# Antibody mutations at a surface of dephospho-CoA kinase

The target is dephospho-CoA kinase from Cyanobacteriota: MDTKPPRQRLIGLTGGIATGKSTVTDYLQQKYSVPILDADLYARQAVEPGSEILVAIARRYGPEILDQQGQLKRQALGEIVFNNAEEKQWLESQIHPFVGRCFRSALAQLKQEQTVLLSIPLLFEAQLTDWVTEIWVVTCGPQQQVERLIKRNGLTEAEALARITSQMPLAEKVALADVVLDNSGQIADLEPQIIKAWHHR

The starting binder is an antibody Fv: VH: QVQLVQSGAEVKKPGASVKVSCKASGYEFTEYMIGWFRQAPGQGLEWIGDIYLRIFDLNYNEIFKGKATMTADTSTNTAYMELSSLRSEDTAVYYCSRYNVAYGFQYWGQGTLVTVSS VL: DIQMTQRPDSLSASVGDRVTMSCKSSQSVYSELAKLDLLTWYQQKPGQPPKLLIYWVSYRFSGVPDRFSGSGSGTDFTFTISSLQPEDIATYYCQNLGSSPRTFGQGTKVEIK

The site spans target residues 45 to 71, where a helical stretch bearing Glu52, Val55 and Arg59 lies between the Glu48–Ser51 and Leu66–Gln71 loops. Binder residues are marked HC (heavy chain) or LC (light chain), and unmarked residues belong to the target. Numbering is sequential along each chain.

Every structure and binding effect here is computed by a model, and none is measured. Each round is compared with the parent, the best design up to that point.

## CDR-L1 and CDR-H1

Round 1. LC Leu36 packs against target Arg59. What does LC L36V do?

Prediction: Binding is impaired, and the model cannot place the variant reliably. Valine is shorter and branches nearer the backbone, so it may fail to reach the hydrocarbon part of the arginine. Leucine stays.

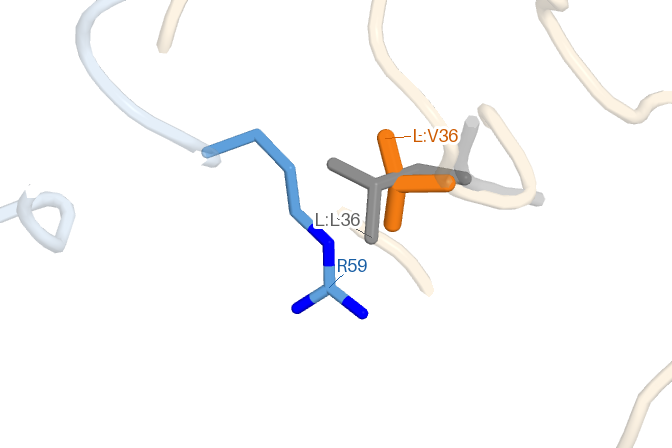
LC L36V beside target Arg59, with the old side chain gray, the new one orange and target residues blue. These views use one predicted model apiece and draw its polar contacts as dashes; the text goes by what most predictions agree on, which may be fewer bonds.

Round 2. HC Glu28 has no lasting contact with the target. How does HC E28T fare?

Prediction: The modelled interaction gets stronger, and this variant becomes the parent. Threonine makes no steady contact either, and LC Trp56 loses its packing on Val55, so the contacts do not explain the gain. Removing a negative charge may help at a site containing several acidic residues.

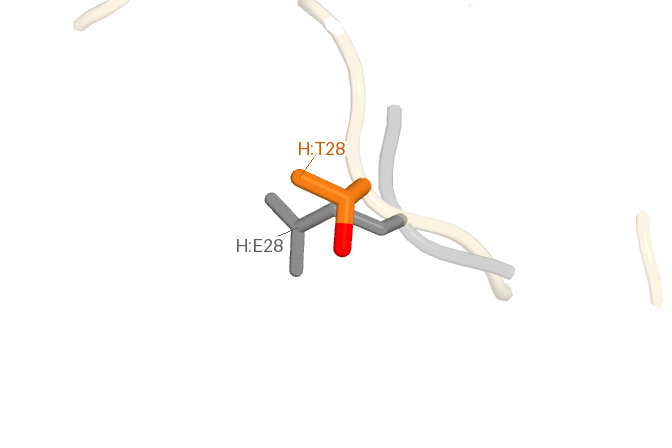
HC E28T, with no target residue near enough to draw.

Round 3. LC Lys35 rests against Arg59. What follows from LC K35N?

Prediction: Affinity is expected to stay about level, and lysine is kept. LC Asn35 hydrogen-bonds to Arg59 through its backbone, which suggests that contact here does not require a long, charged side chain.

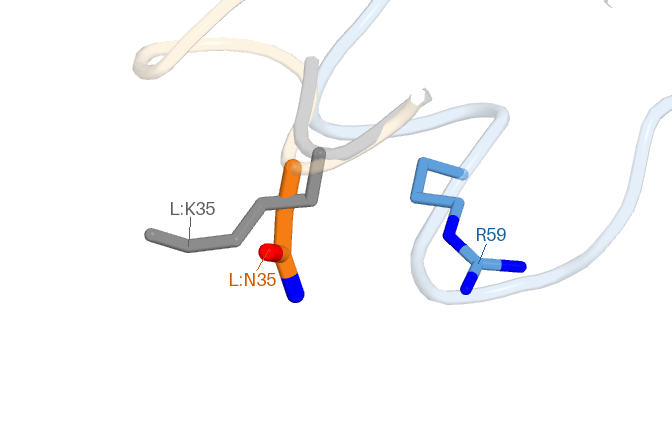
LC K35N next to target Arg59.

## CDR-H2

Round 4. HC Arg54 packs on Gln45 and forms a salt bridge with Glu48, while HC Ile55 touches Phe98. What is the effect of HC R54H + HC I55T?

Prediction: Predicted affinity falls, so neither mutation is kept. HC His54 still packs on Gln45 and hydrogen-bonds to it and to Glu48, but the salt bridge is gone, and HC Thr55 has no steady contact. Elsewhere, HC Tyr52 gains a hydrogen bond to Glu48 and LC Trp56 returns to Val55. Losing the charge pair is a plausible cause, although the two mutations cannot be separated.

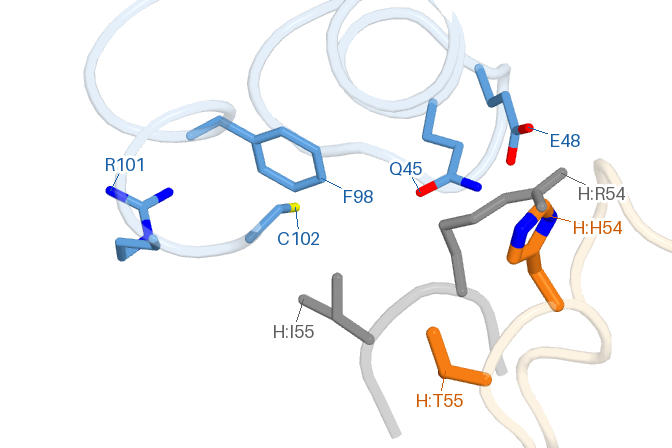
HC R54H + HC I55T with target Gln45, Glu48, Phe98, Arg101 and Cys102.

Round 5. The ring of HC Tyr52 lies on Gly50 and Ser51. What happens with HC Y52D?

Prediction: The predicted effect is strongly negative, with no trustworthy arrangement of the complex, and tyrosine stays. Glycine leaves the backbone exposed for a flat ring to cover. Aspartate probably gives up that packing while bringing a negative charge near Glu48.

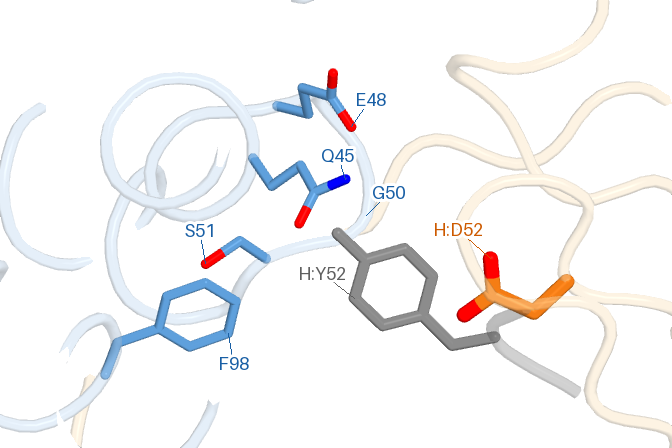
HC Y52D among target Gln45, Glu48, Gly50, Ser51 and Phe98.

## Around target Pro49 and Leu66

Round 6. HC Asn100 packs on Pro49, and the framework residue LC Tyr55 grazes Pro63. How does the complex respond to HC N100Y + LC Y55I?

Prediction: The pair is expected to reduce affinity sharply and is discarded. The model finds no dependable binding position. Tyrosine may be too large for the space beside Pro49, though the LC mutation could also contribute.

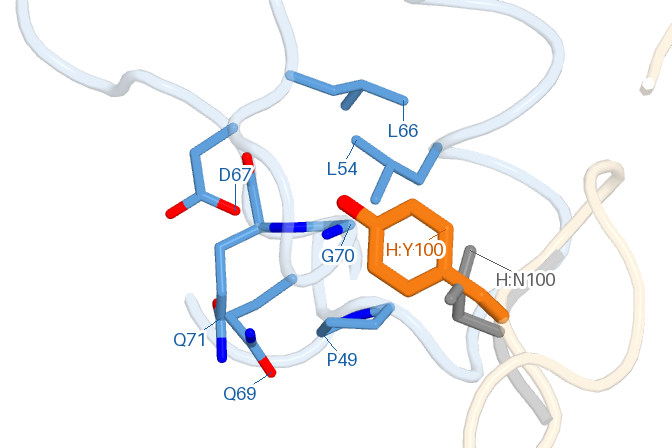
HC N100Y, laid onto the parent's pose, with target Pro49, Leu54, Leu66, Asp67, Gln69, Gly70 and Gln71.

Round 7. What about HC N100R alone, replacing the same asparagine against Pro49?

Prediction: The modelled interaction gets far weaker, and the docking is again uncertain. Asparagine remains. Arginine and tyrosine differ in chemistry but are both much larger than asparagine, so crowding is a likely explanation that fits both rounds.

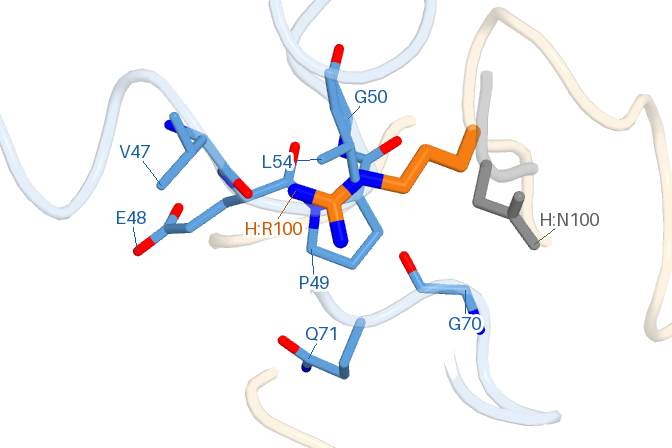
HC N100R, laid onto the parent's pose, with target Val47 to Gly50, Leu54, Gly70 and Gln71.

Round 8. HC Tyr32 packs on Pro49 and hydrogen-bonds to Gln71 and the backbone of Gln69. Where does HC Y32F lead?

Prediction: This mutation is predicted to impair binding severely, leaving no convincing model of the complex, and it is dropped. Phenylalanine keeps the ring and lacks only the hydroxyl, so that group's hydrogen bonds appear to be central to holding the target loop.

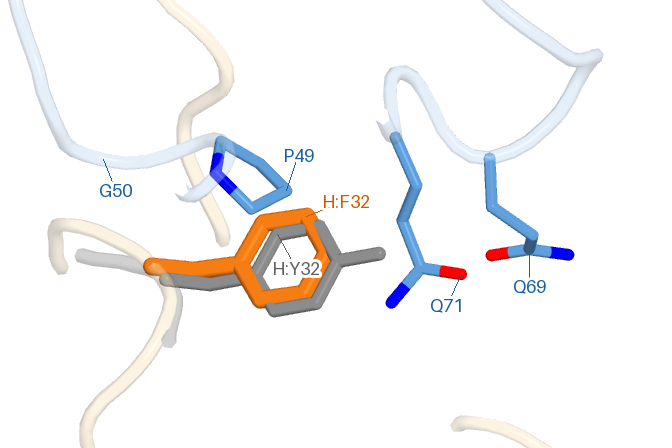
HC Y32F near target Pro49, Gly50, Gln69 and Gln71.

Round 9. HC Ala102 only brushes Leu66. What comes of HC A102V?

Prediction: Predicted affinity rises, giving a new parent. Valine packs on both Val55 and Leu66, while HC Val101 gains packing on Pro49 and LC Trp56 on Arg59. The added methyl groups probably fill a hydrophobic hollow that alanine leaves partly empty.

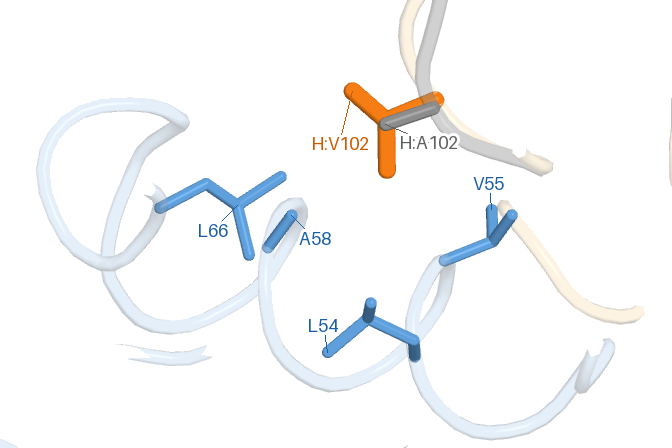
HC A102V facing target Leu54, Val55, Ala58 and Leu66.

## Near target Gly50 and Glu52

Round 10. In this parent, HC Ile55 has no steady target contact, and LC Leu33 packs on Glu52 and Ala56. What does HC I55N + LC L33F bring?

Prediction: Together they are expected to enhance affinity, and both carry forward. LC Phe33 lies against Glu52, Ile53 and Val55, HC Asn55 makes no lasting contact, and HC Tyr52 gains packing on Glu48. The ring may cover the helix better, but neither mutation can be credited separately.

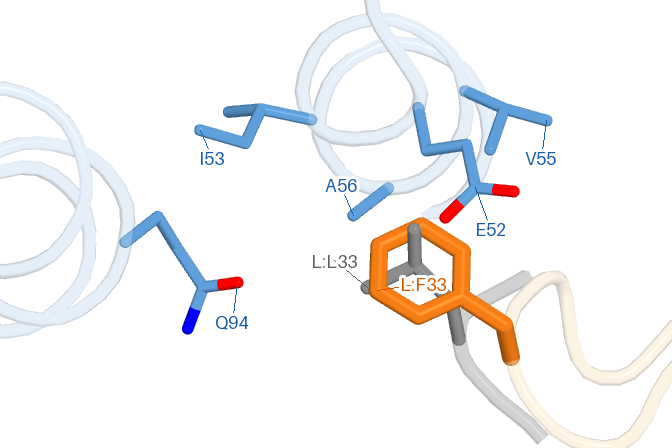
LC L33F with target Glu52, Ile53, Val55, Ala56 and Gln94.

Round 11. HC Met33 makes only glancing contact with Gly50. How does HC M33W compare?

Prediction: The mutation is predicted to improve binding and joins the parent. Tryptophan packs on Gly50 and hydrogen-bonds to its backbone. An indole offers both a flat face and an NH donor, which likely suits a target residue with no side chain to grip.

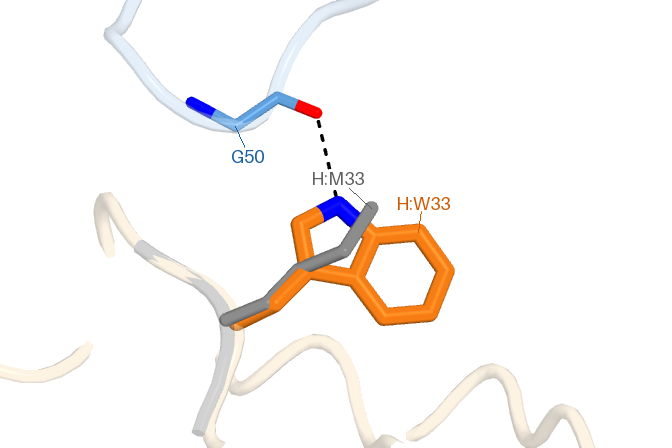
HC M33W beside target Gly50.

Round 12. LC Phe33 now packs on Glu52 alone. What is the result of LC F33E?

Prediction: The predicted effect is roughly neutral, and phenylalanine stays. Glutamate hardly reaches Glu52 and may turn its charge toward solvent. This tolerance casts doubt on the ring as the source of the gain in round 10.

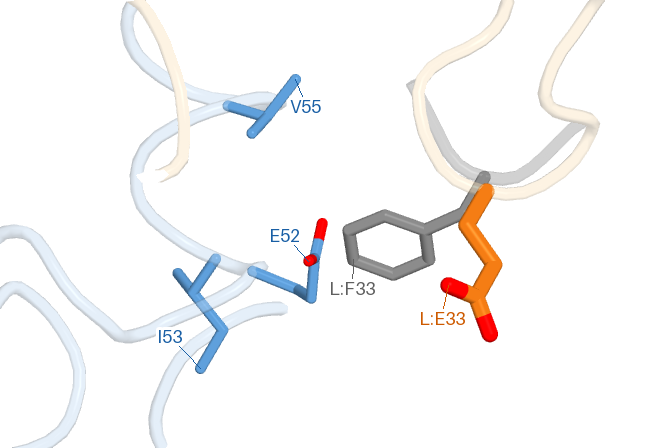
LC F33E near target Glu52, Ile53 and Val55.

## Beside the main contacts

Round 13. LC Asp37 has no stable contact with the target. What does LC D37E do?

Prediction: The modelled interaction is about as strong as before, so aspartate is retained. Glutamate keeps the same charge and also makes no steady contact, which probably leaves the target facing much the same surface.

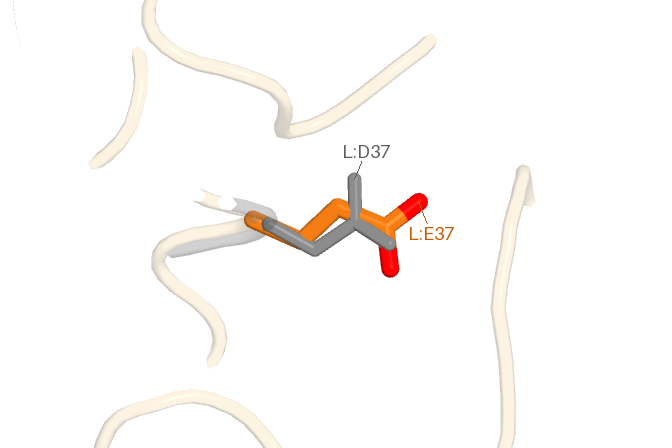
LC D37E, with no target residue within drawing range.

Round 14. HC Tyr99 sits between two contact residues of CDR-H3 but does not itself engage the target. How does HC Y99L turn out?

Prediction: Predicted affinity holds about steady, and the parent is unchanged. Leucine also stays off the target, but other contacts shift. The hydrogen bond to the Gln69 backbone passes from HC Arg98 to HC Asn100, and the LC Lys35 backbone gains one to Arg59. HC Asn100 loses its packing on Pro49, as does HC Val101 on Ser51. These gains and losses may cancel.

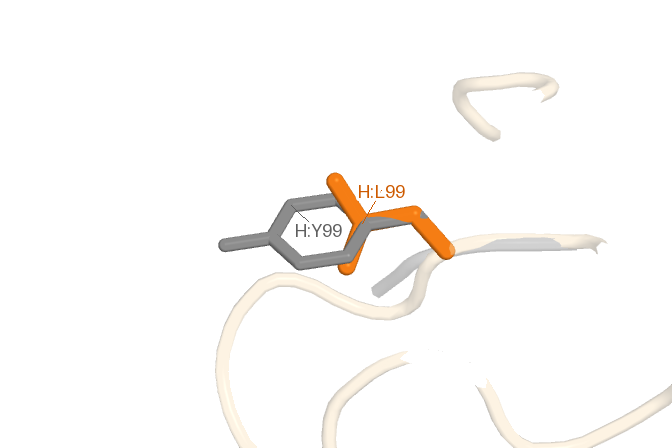
HC Y99L, with no target residue close enough to show.

Round 15. LC Ser62 packs on Gln68 and hydrogen-bonds to it. What follows from LC S62G?

Prediction: Little change in affinity is expected, and serine is kept. Glycine loses the hydrogen bond and scarcely meets Gln68. That bond may be worth little because water can readily replace it.

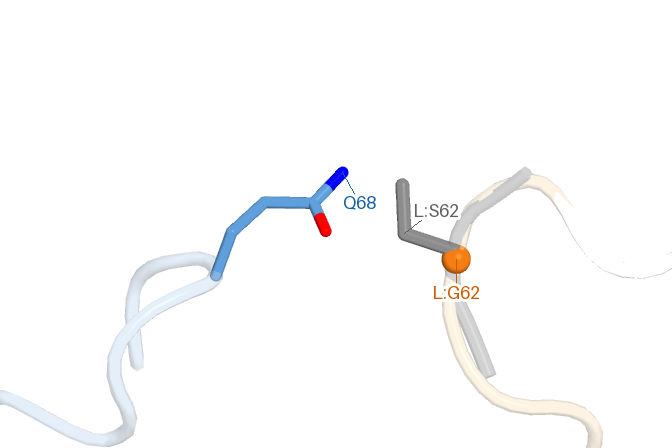
LC S62G next to target Gln68.

## What the target wants from a binder

The best design carries HC E28T + HC M33W + HC I55N + HC A102V + LC L33F. Its interface is modelled with confidence, and it is predicted to bind far better than the starting antibody.

Its sequence is: VH: QVQLVQSGAEVKKPGASVKVSCKASGYTFTEYWIGWFRQAPGQGLEWIGDIYLRNFDLNYNEIFKGKATMTADTSTNTAYMELSSLRSEDTAVYYCSRYNVVYGFQYWGQGTLVTVSS VL: DIQMTQRPDSLSASVGDRVTMSCKSSQSVYSEFAKLDLLTWYQQKPGQPPKLLIYWVSYRFSGVPDRFSGSGSGTDFTFTISSLQPEDIATYYCQNLGSSPRTFGQGTKVEIK

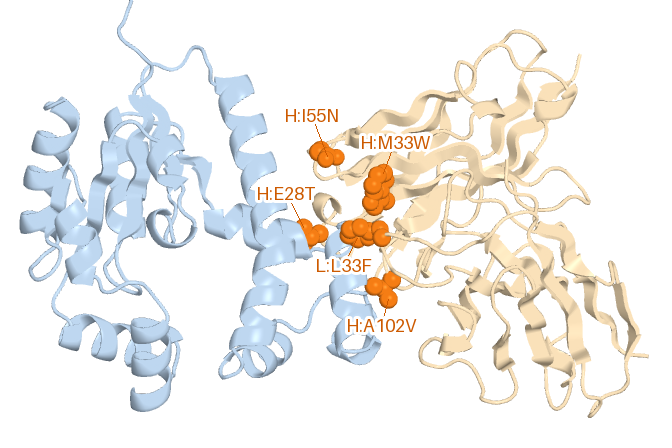
The whole final complex, with the target pale blue, the binder pale orange and side chains that differ from the start as orange spheres.

The predictions favor aromatic side chains around target Pro49 and Gly50: tyrosine at HC 32, with its hydroxyl available for Gln69 and Gln71, tryptophan at HC 33 and tyrosine at HC 52. They also favor compact asparagine at HC 100, valine at HC 102 against Val55 and Leu66, and leucine at LC 36 against Arg59. Threonine is preferred to glutamate at HC 28. Arginine at HC 54, paired with Glu48, looks worth keeping, although it is never mutated alone.

HC Glu31, Arg98, Val101, Tyr103 and Gln106 supply hydrogen bonds to the target's loops, and LC Trp56 and Tyr59 cover Pro63, but these positions are untested. LC 33, 35, 37 and 62 and HC 99 each tolerate a substitution with little predicted effect.

The changes that the predictions most clearly disfavor are added bulk at HC 100, an acid in place of the ring at HC 52, loss of the hydroxyl at HC 32 and a shorter side chain at LC 36.